Biochemist: Which surface does this nanobody cover on its target, a (2Fe-2S) ferredoxin domain-containing protein from Cryosericum?

The target is MKSLYICMGSACHLKSAQSILDVFRRKIQEHQLEDVVELKGSFCLGMCAEAVPVKVNDTIVHGITVENASEMFDREVMPLIRGA

The starting binder is QVQLQESGGGLVQAGGSLRLSCAASGRSFRIDDLGWFRKAPGKEREFVAAIDLDIDFPYYADSVKGRFAFSRDNAKNTVYLQMNSLKPEDTAVYYCVAIAEEEDYYGRPELLIYWGQGTQVTVSS

Structural biologist: It covers a helix, the strand bearing target Lys40, and loops bearing target Met8 and Phe43. All structures and outcomes here are computed, not measured. Numbering runs sequentially along each chain, without antibody conventions. Mutations are always in the binder, and each mutant is compared with the parent sequence, the best so far.

Biochemist: Should I prioritize tryptophan in place of Ala50, threonine in place of Ile99 and glutamine in place of Glu110?

Structural biologist: No, predicted binding falls, and the pose becomes uncertain. In the parent sequence, Ala50 and Ile99 both touch target Phe43. Tryptophan may crowd that ring, while threonine offers it less hydrophobic surface.

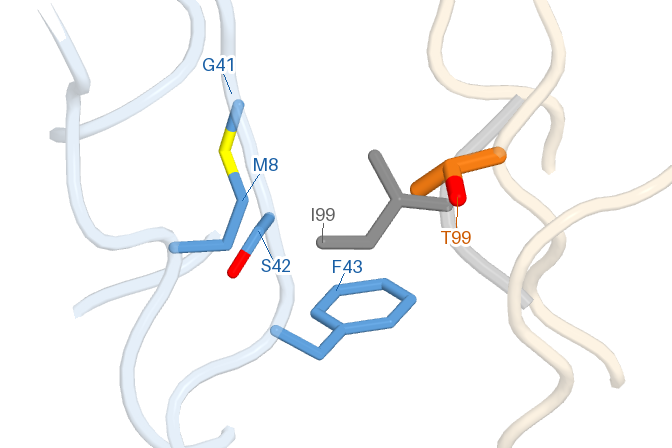
Threonine in place of Ile99 near target Met8 and Phe43, with the old side chain gray, the new orange and target residues blue. Only one of the repeated predictions is pictured each time, with dashes for its possible hydrogen bonds; some don't hold up in repeat predictions, and the text doesn't count them.

Biochemist: What's the verdict on glutamate in place of Asp33, phenylalanine in place of Leu111 and alanine in place of Leu112?

Structural biologist: Favorable: much stronger predicted binding, making this the parent sequence. In CDR1, Asp33 only rested against target Phe43; the longer glutamate also hydrogen-bonds to its backbone and to target Ser42. In CDR3, Phe111 keeps leucine's contacts with target Gln18, Leu21 and Lys40 and adds Ile6, Met8, Ala17 and Gly41, apparently filling a hydrophobic hollow better. Position 112 makes no lasting contact either way. The credit can't be divided.

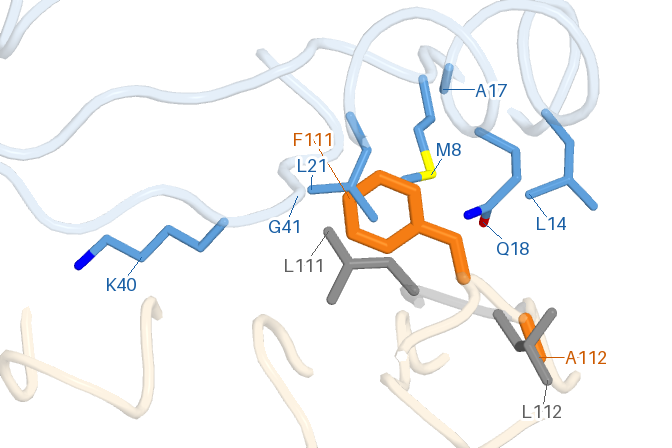
Phenylalanine in place of Leu111 and alanine in place of Leu112, with target Met8, Ala17 and Leu21.

Biochemist: With proline in place of Ser28, leucine in place of Glu103 and serine in place of Tyr106, does it hold on as well?

Structural biologist: Yes, and better, by prediction, so all three carry forward. None of these loop positions steadily touches the target, before or after. Binder Arg108 gains a salt bridge to target Asp22, so the effect may be indirect.

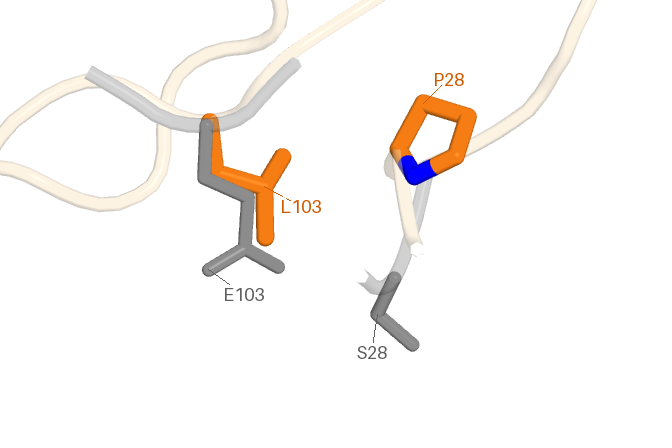
Proline in place of Ser28 and leucine in place of Glu103, with no target residue close enough to draw.

Biochemist: Are tyrosine in place of Gly35, glutamate in place of Asp52 and asparagine in place of Glu110 bad news?

Structural biologist: Yes, predicted binding suffers badly, and no reliable pose emerges. Gly35 grazes target Phe43, perhaps leaving no room for a ring. Asp52, in CDR2, bonds to target Tyr5 and Lys40; glutamate keeps the charge but may overreach.

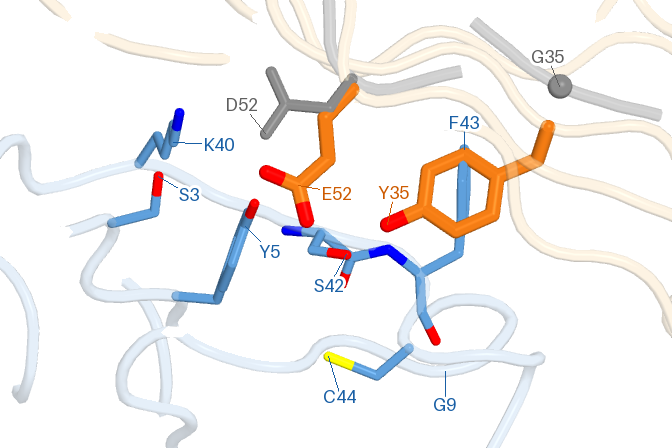
Glutamate in place of Asp52 and tyrosine in place of Gly35, overlaid on the parent's pose near target Lys40 and Phe43.

Biochemist: Should I prioritize glutamine in place of Glu101, leucine in place of Pro109 and tyrosine in place of Glu110?

Structural biologist: No particular reason; predicted binding is about unchanged, and the parent sequence stays. Gln101 goes from glancing contacts to hydrogen bonds with target Arg25 and the Leu39 backbone, without evident payoff. Leu109 leans on Arg25 as proline did, and Tyr110, like glutamate, only brushes the target helix.

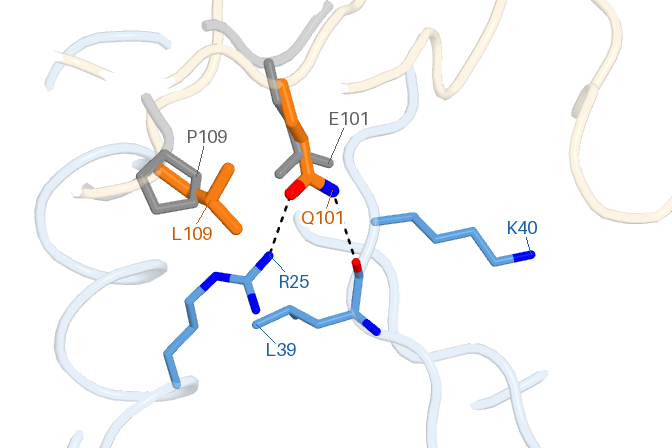
Leucine in place of Pro109 and glutamine in place of Glu101, near target Arg25, Leu39 and Lys40.

Biochemist: What's the verdict on tyrosine in place of Arg30, lysine in place of Asp52 and isoleucine in place of Val97?

Structural biologist: Unfavorable: far weaker predicted binding, with no trustworthy placement. Tyrosine can't reproduce Arg30's salt bridge to target Glu38, and lysine puts positive charge where aspartate paired with target Lys40. Isoleucine also adds bulk where Val97 meets target Phe43.

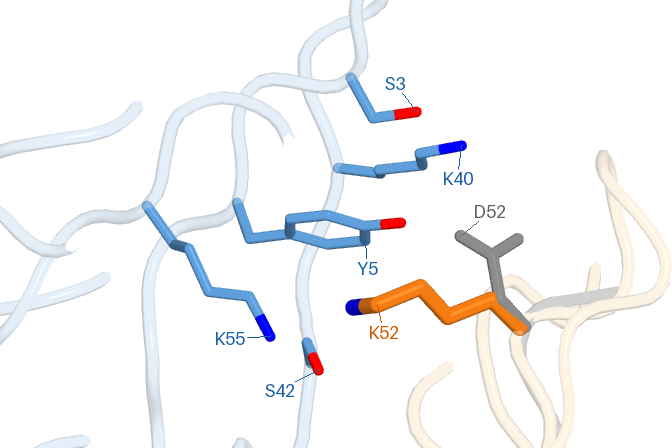
Lysine in place of Asp52, overlaid on the parent's pose near target Tyr5, Lys40 and Lys55.

Biochemist: Does it hold on as well with tyrosine in place of Asp32, lysine in place of Asp52 and tryptophan in place of Ile55?

Structural biologist: No, far less well in the prediction, which leaves the pose unresolved. Repulsion from target Lys40 is again plausible. However, Asp32's hydrogen bond to the target Gly41 backbone is also at risk, and tryptophan may not fit where Ile55 skims target Tyr5.

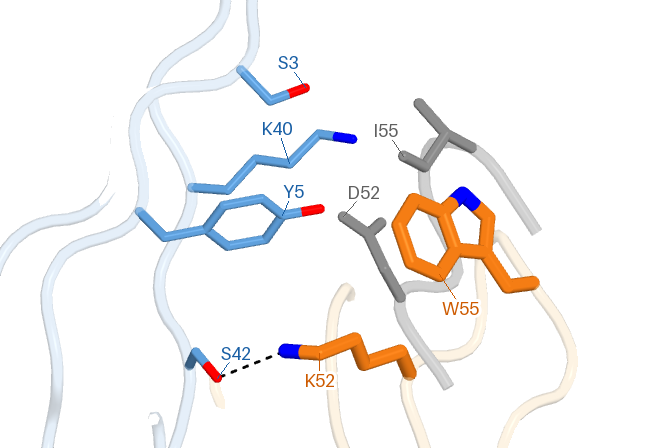
Lysine in place of Asp52 and tryptophan in place of Ile55, near target Tyr5 and Lys40.

Biochemist: Is it bad news to put leucine in place of Ile31, leucine in place of Pro109 and tyrosine in place of Glu110?

Structural biologist: No, good news: predicted binding rises, and this becomes the parent sequence. Tyr110 now lies against target Gln18, which glutamate only grazed, and Leu109 keeps the contact with target Arg25. That pair was neutral alongside Gln101, so context matters. Position 31 has no steady contact with either side chain, leaving the difference largely unexplained.

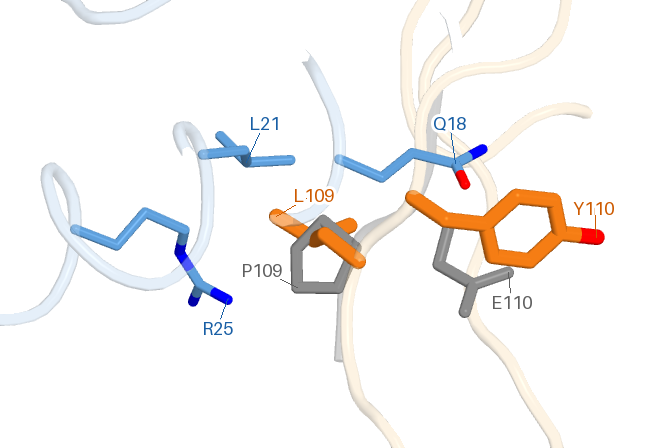
Leucine in place of Pro109 and tyrosine in place of Glu110, near target Gln18, Leu21 and Arg25.

Biochemist: Should I prioritize valine in place of Ala98, threonine in place of Tyr110 and lysine in place of Phe111?

Structural biologist: No, predicted binding falls steeply, and the pose is doubtful. Lysine would bring a charge into Phe111's hydrophobic hollow, probably at considerable cost. Threonine also removes the ring lying on target Gln18, while Ala98 scarcely met the target.

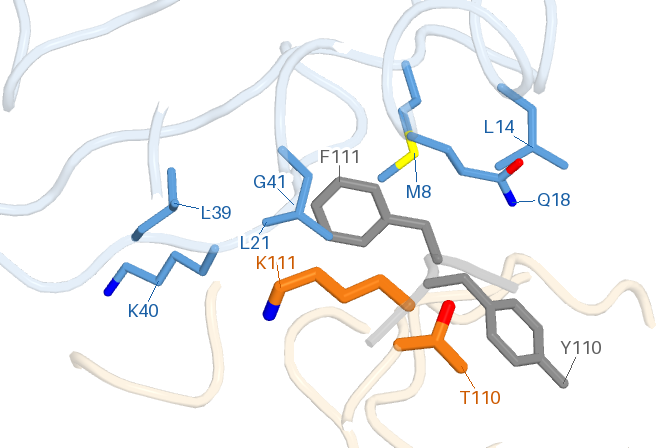
Lysine in place of Phe111 and threonine in place of Tyr110, overlaid on the parent's pose near target Met8, Gln18 and Leu21.

Biochemist: What's the verdict on threonine in place of Arg30, valine in place of Ile99 and proline in place of Tyr110?

Structural biologist: Unfavorable: much weaker predicted binding, without a dependable pose. Threonine forfeits the salt bridge to target Glu38, valine may underfill the space between target Met8 and Phe43, and proline could distort CDR3 just before Phe111.

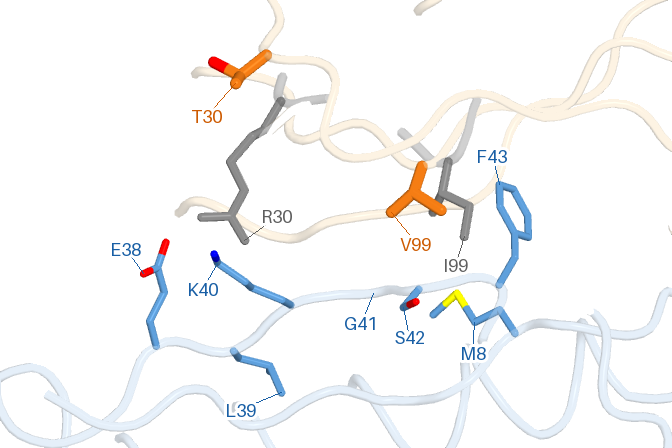
Valine in place of Ile99 and threonine in place of Arg30, near target Met8, Glu38 and Phe43.

Biochemist: Does it hold on as well with methionine in place of Glu33, serine in place of Ile99 and glutamine in place of Tyr110?

Structural biologist: No, its predicted hold is far weaker. Met33 still touches target Ser42 and Phe43 but loses both hydrogen bonds. Ser99 gains one to the target Gly41 backbone yet gives up packing against Met8, probably a poor trade. Gln110 still meets target Gln18. Elsewhere, binder Tyr59 loses its hydrogen bonds.

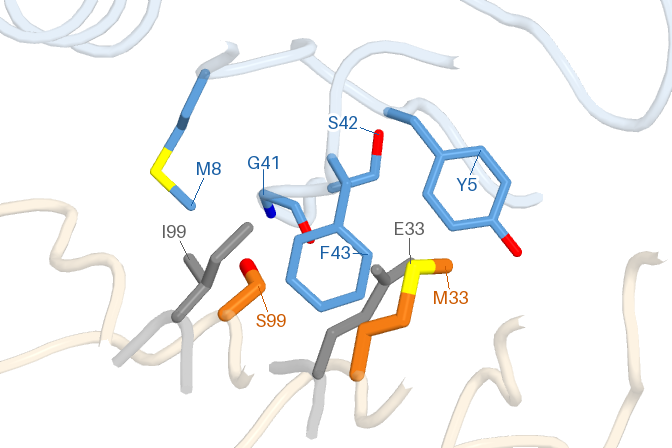
Serine in place of Ile99 and methionine in place of Glu33, near target Met8, Ser42 and Phe43.

Biochemist: Are leucine in place of Arg30, alanine in place of Leu109 and glycine in place of Phe111 bad news?

Structural biologist: Yes, predicted binding suffers severely, and no clear pose remains. Glycine would leave Phe111's hollow empty, alanine offers target Arg25 less surface, and leucine can't pair with target Glu38. Any of these could contribute.

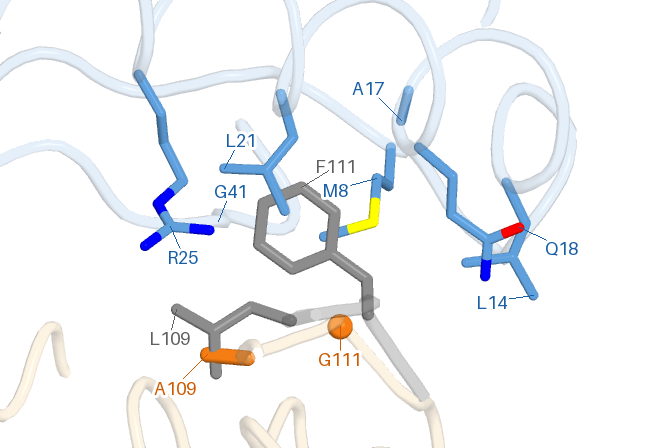
Glycine in place of Phe111 and alanine in place of Leu109, overlaid on the parent's pose near target Met8, Leu21 and Arg25.

Biochemist: Should I prioritize asparagine in place of Arg30, tyrosine in place of Ile99 and threonine in place of Tyr110?

Structural biologist: No, predicted binding drops sharply, with the placement uncertain. Mutants with smaller residues at 99 also lost ground, so isoleucine may fit closely beside target Phe43. But the Arg30 salt bridge and Tyr110 ring disappear here too.

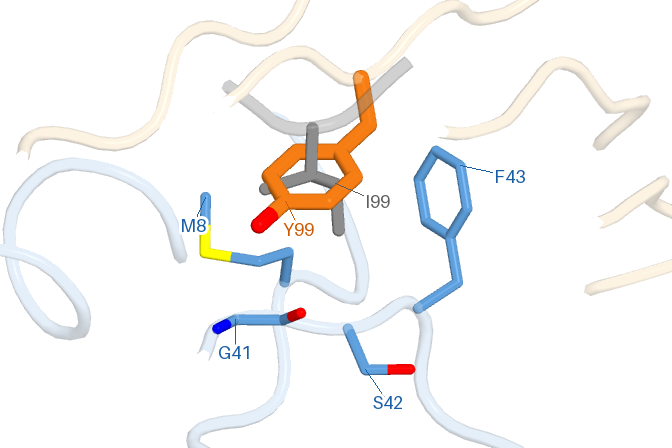
Tyrosine in place of Ile99, near target Met8, Gly41, Ser42 and Phe43.

Biochemist: What's the verdict on asparagine in place of Glu33, leucine in place of Phe111 and glutamate in place of Ala112?

Structural biologist: Unfavorable: far weaker predicted binding, and no convincing pose. Asparagine may be too short for Glu33's hydrogen bonds, and leucine covered less of the target than phenylalanine in the starting design. Ala112 has no steady contact to lose.

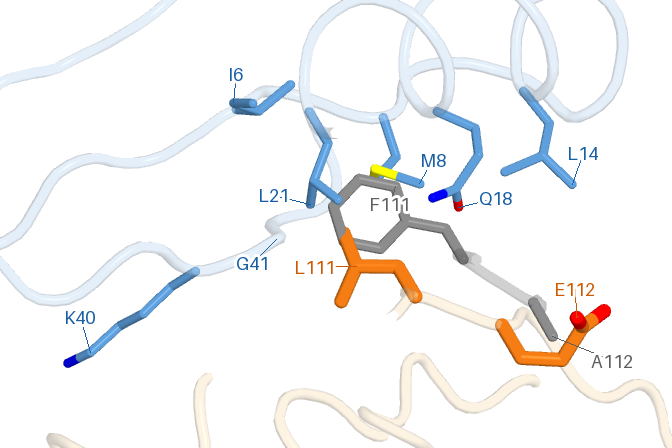
Leucine in place of Phe111 and glutamate in place of Ala112, with target Ile6, Met8 and Leu21.

Biochemist: Does it hold on as well with serine in place of Arg30, threonine in place of Leu109 and isoleucine in place of Phe111?

Structural biologist: No, much less well, by prediction. Ser30 loses arginine's bonds to target Glu38 and the Leu39 backbone. Ile111 keeps target Met8, Leu21 and the backbone hydrogen bond to Gln18, but loses Ile6, Ala17, Lys40 and Gly41. Thr109's new hydrogen bond to target Arg25 apparently can't compensate.

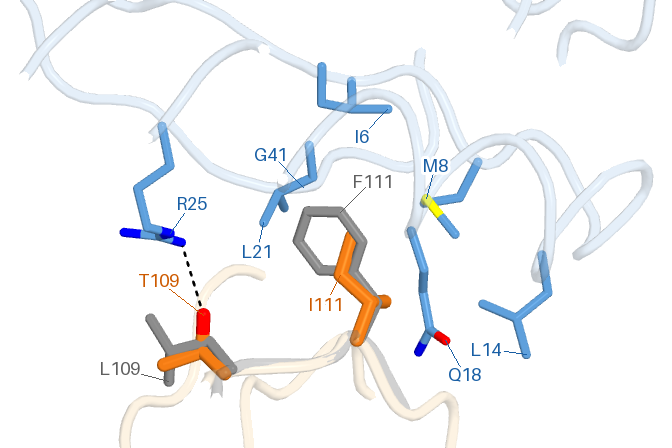
Isoleucine in place of Phe111 and threonine in place of Leu109, near target Ile6, Leu21 and Arg25.

Biochemist: Are valine in place of Tyr59, phenylalanine in place of Leu109 and valine in place of Phe111 bad news?

Structural biologist: Yes, predicted binding suffers greatly, and the pose is unreliable. Tyr59 hydrogen-bonds to target Ser42 and the Cys44 backbone, which valine's side chain can't do. Valine probably underfills Phe111's hollow too, so Phe109 can't be judged separately.

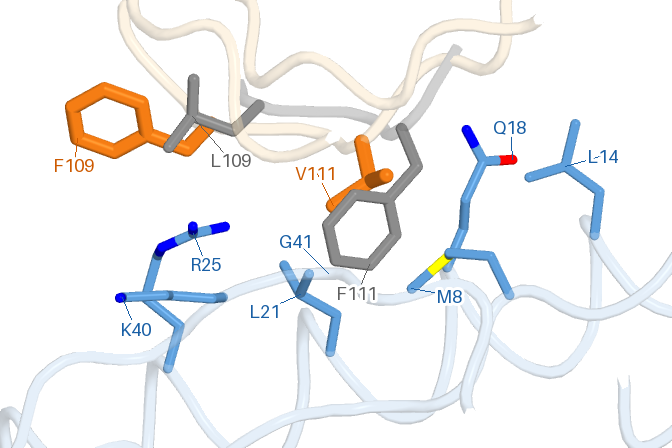
Valine in place of Phe111 and phenylalanine in place of Leu109, near target Met8, Leu21 and Arg25.

Biochemist: Should I prioritize asparagine in place of Asp52, asparagine in place of Asp54 and leucine in place of Ile55?

Structural biologist: No, predicted binding falls a long way. Asn52 still hydrogen-bonds to target Tyr5 and Asn54 still touches target Lys40, but both salt bridges to Lys40 vanish. Position 55 stays marginal. With shapes so similar, lost charge is the likeliest explanation.

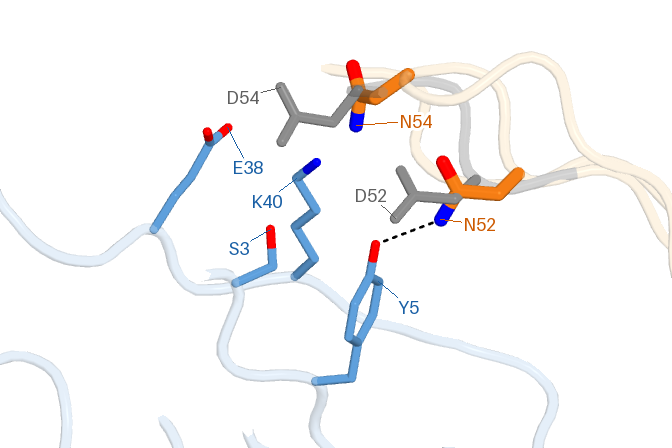
Asparagine in place of both Asp52 and Asp54, near target Tyr5, Glu38 and Lys40.

Biochemist: What's the verdict on proline in place of Leu109, leucine in place of Phe111 and leucine in place of Ile113?

Structural biologist: Unfavorable: weaker predicted binding. Pro109 still meets target Arg25, but Leu111 loses target Ile6, Lys40 and Gly41, again suggesting an underfilled hollow. Leu113 keeps target Met8 and Ala11 while trading Leu14 for Phe43.

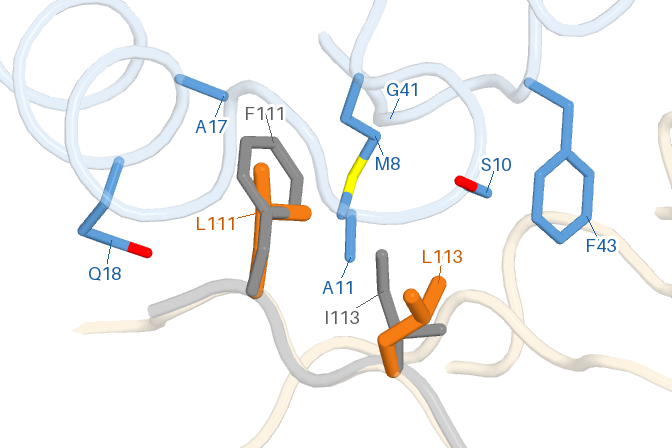
Leucine in place of both Phe111 and Ile113, near target Met8, Ala11, Ala17 and Phe43.

Biochemist: Which design is best overall?

Structural biologist: The one carrying Pro28, Leu31, Glu33, Leu103, Ser106, Leu109, Tyr110, Phe111 and Ala112. It is predicted to bind far better than the starting design, with a confidently modelled interface.

Its sequence is QVQLQESGGGLVQAGGSLRLSCAASGRPFRLDELGWFRKAPGKEREFVAAIDLDIDFPYYADSVKGRFAFSRDNAKNTVYLQMNSLKPEDTAVYYCVAIAEELDYSGRLYFAIYWGQGTQVTVSS

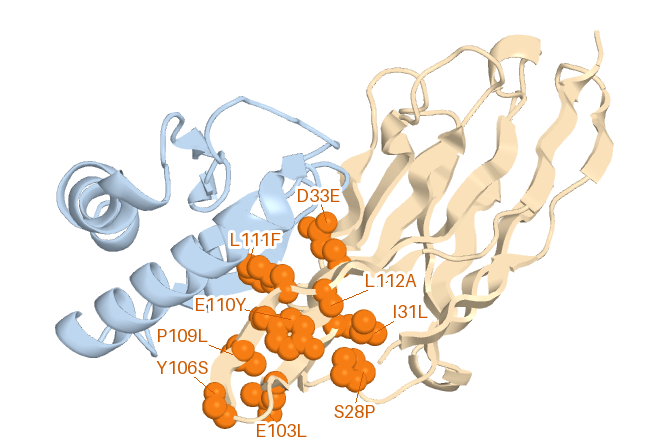
The final complex, target pale blue and binder pale orange, with side chains that differ from the start as orange spheres.

Biochemist: So what does this target want?

Structural biologist: The predictions favor an aromatic ring at binder position 111, filling the hollow lined by target Ile6, Met8, Ala17 and Leu21. They favor hydrophobic cover around target Met8 and Phe43, from binder Ile99, Ile113, Val97 and framework Phe37 and Phe47. Among polar contacts, they favor aspartates at 52 and 54 for target Lys40, arginine at 30 for target Glu38, and hydrogen bonds from Asp32, Glu33 and Tyr59 along target Gly41 to Cys44. Position 109 seems more tolerant.

They disfavor shrinking or charging Phe111, replacing Ile99, removing Arg30's charge, and neutralizing or reversing the charges facing target Lys40. Since mutations always came together, each preference remains an inference.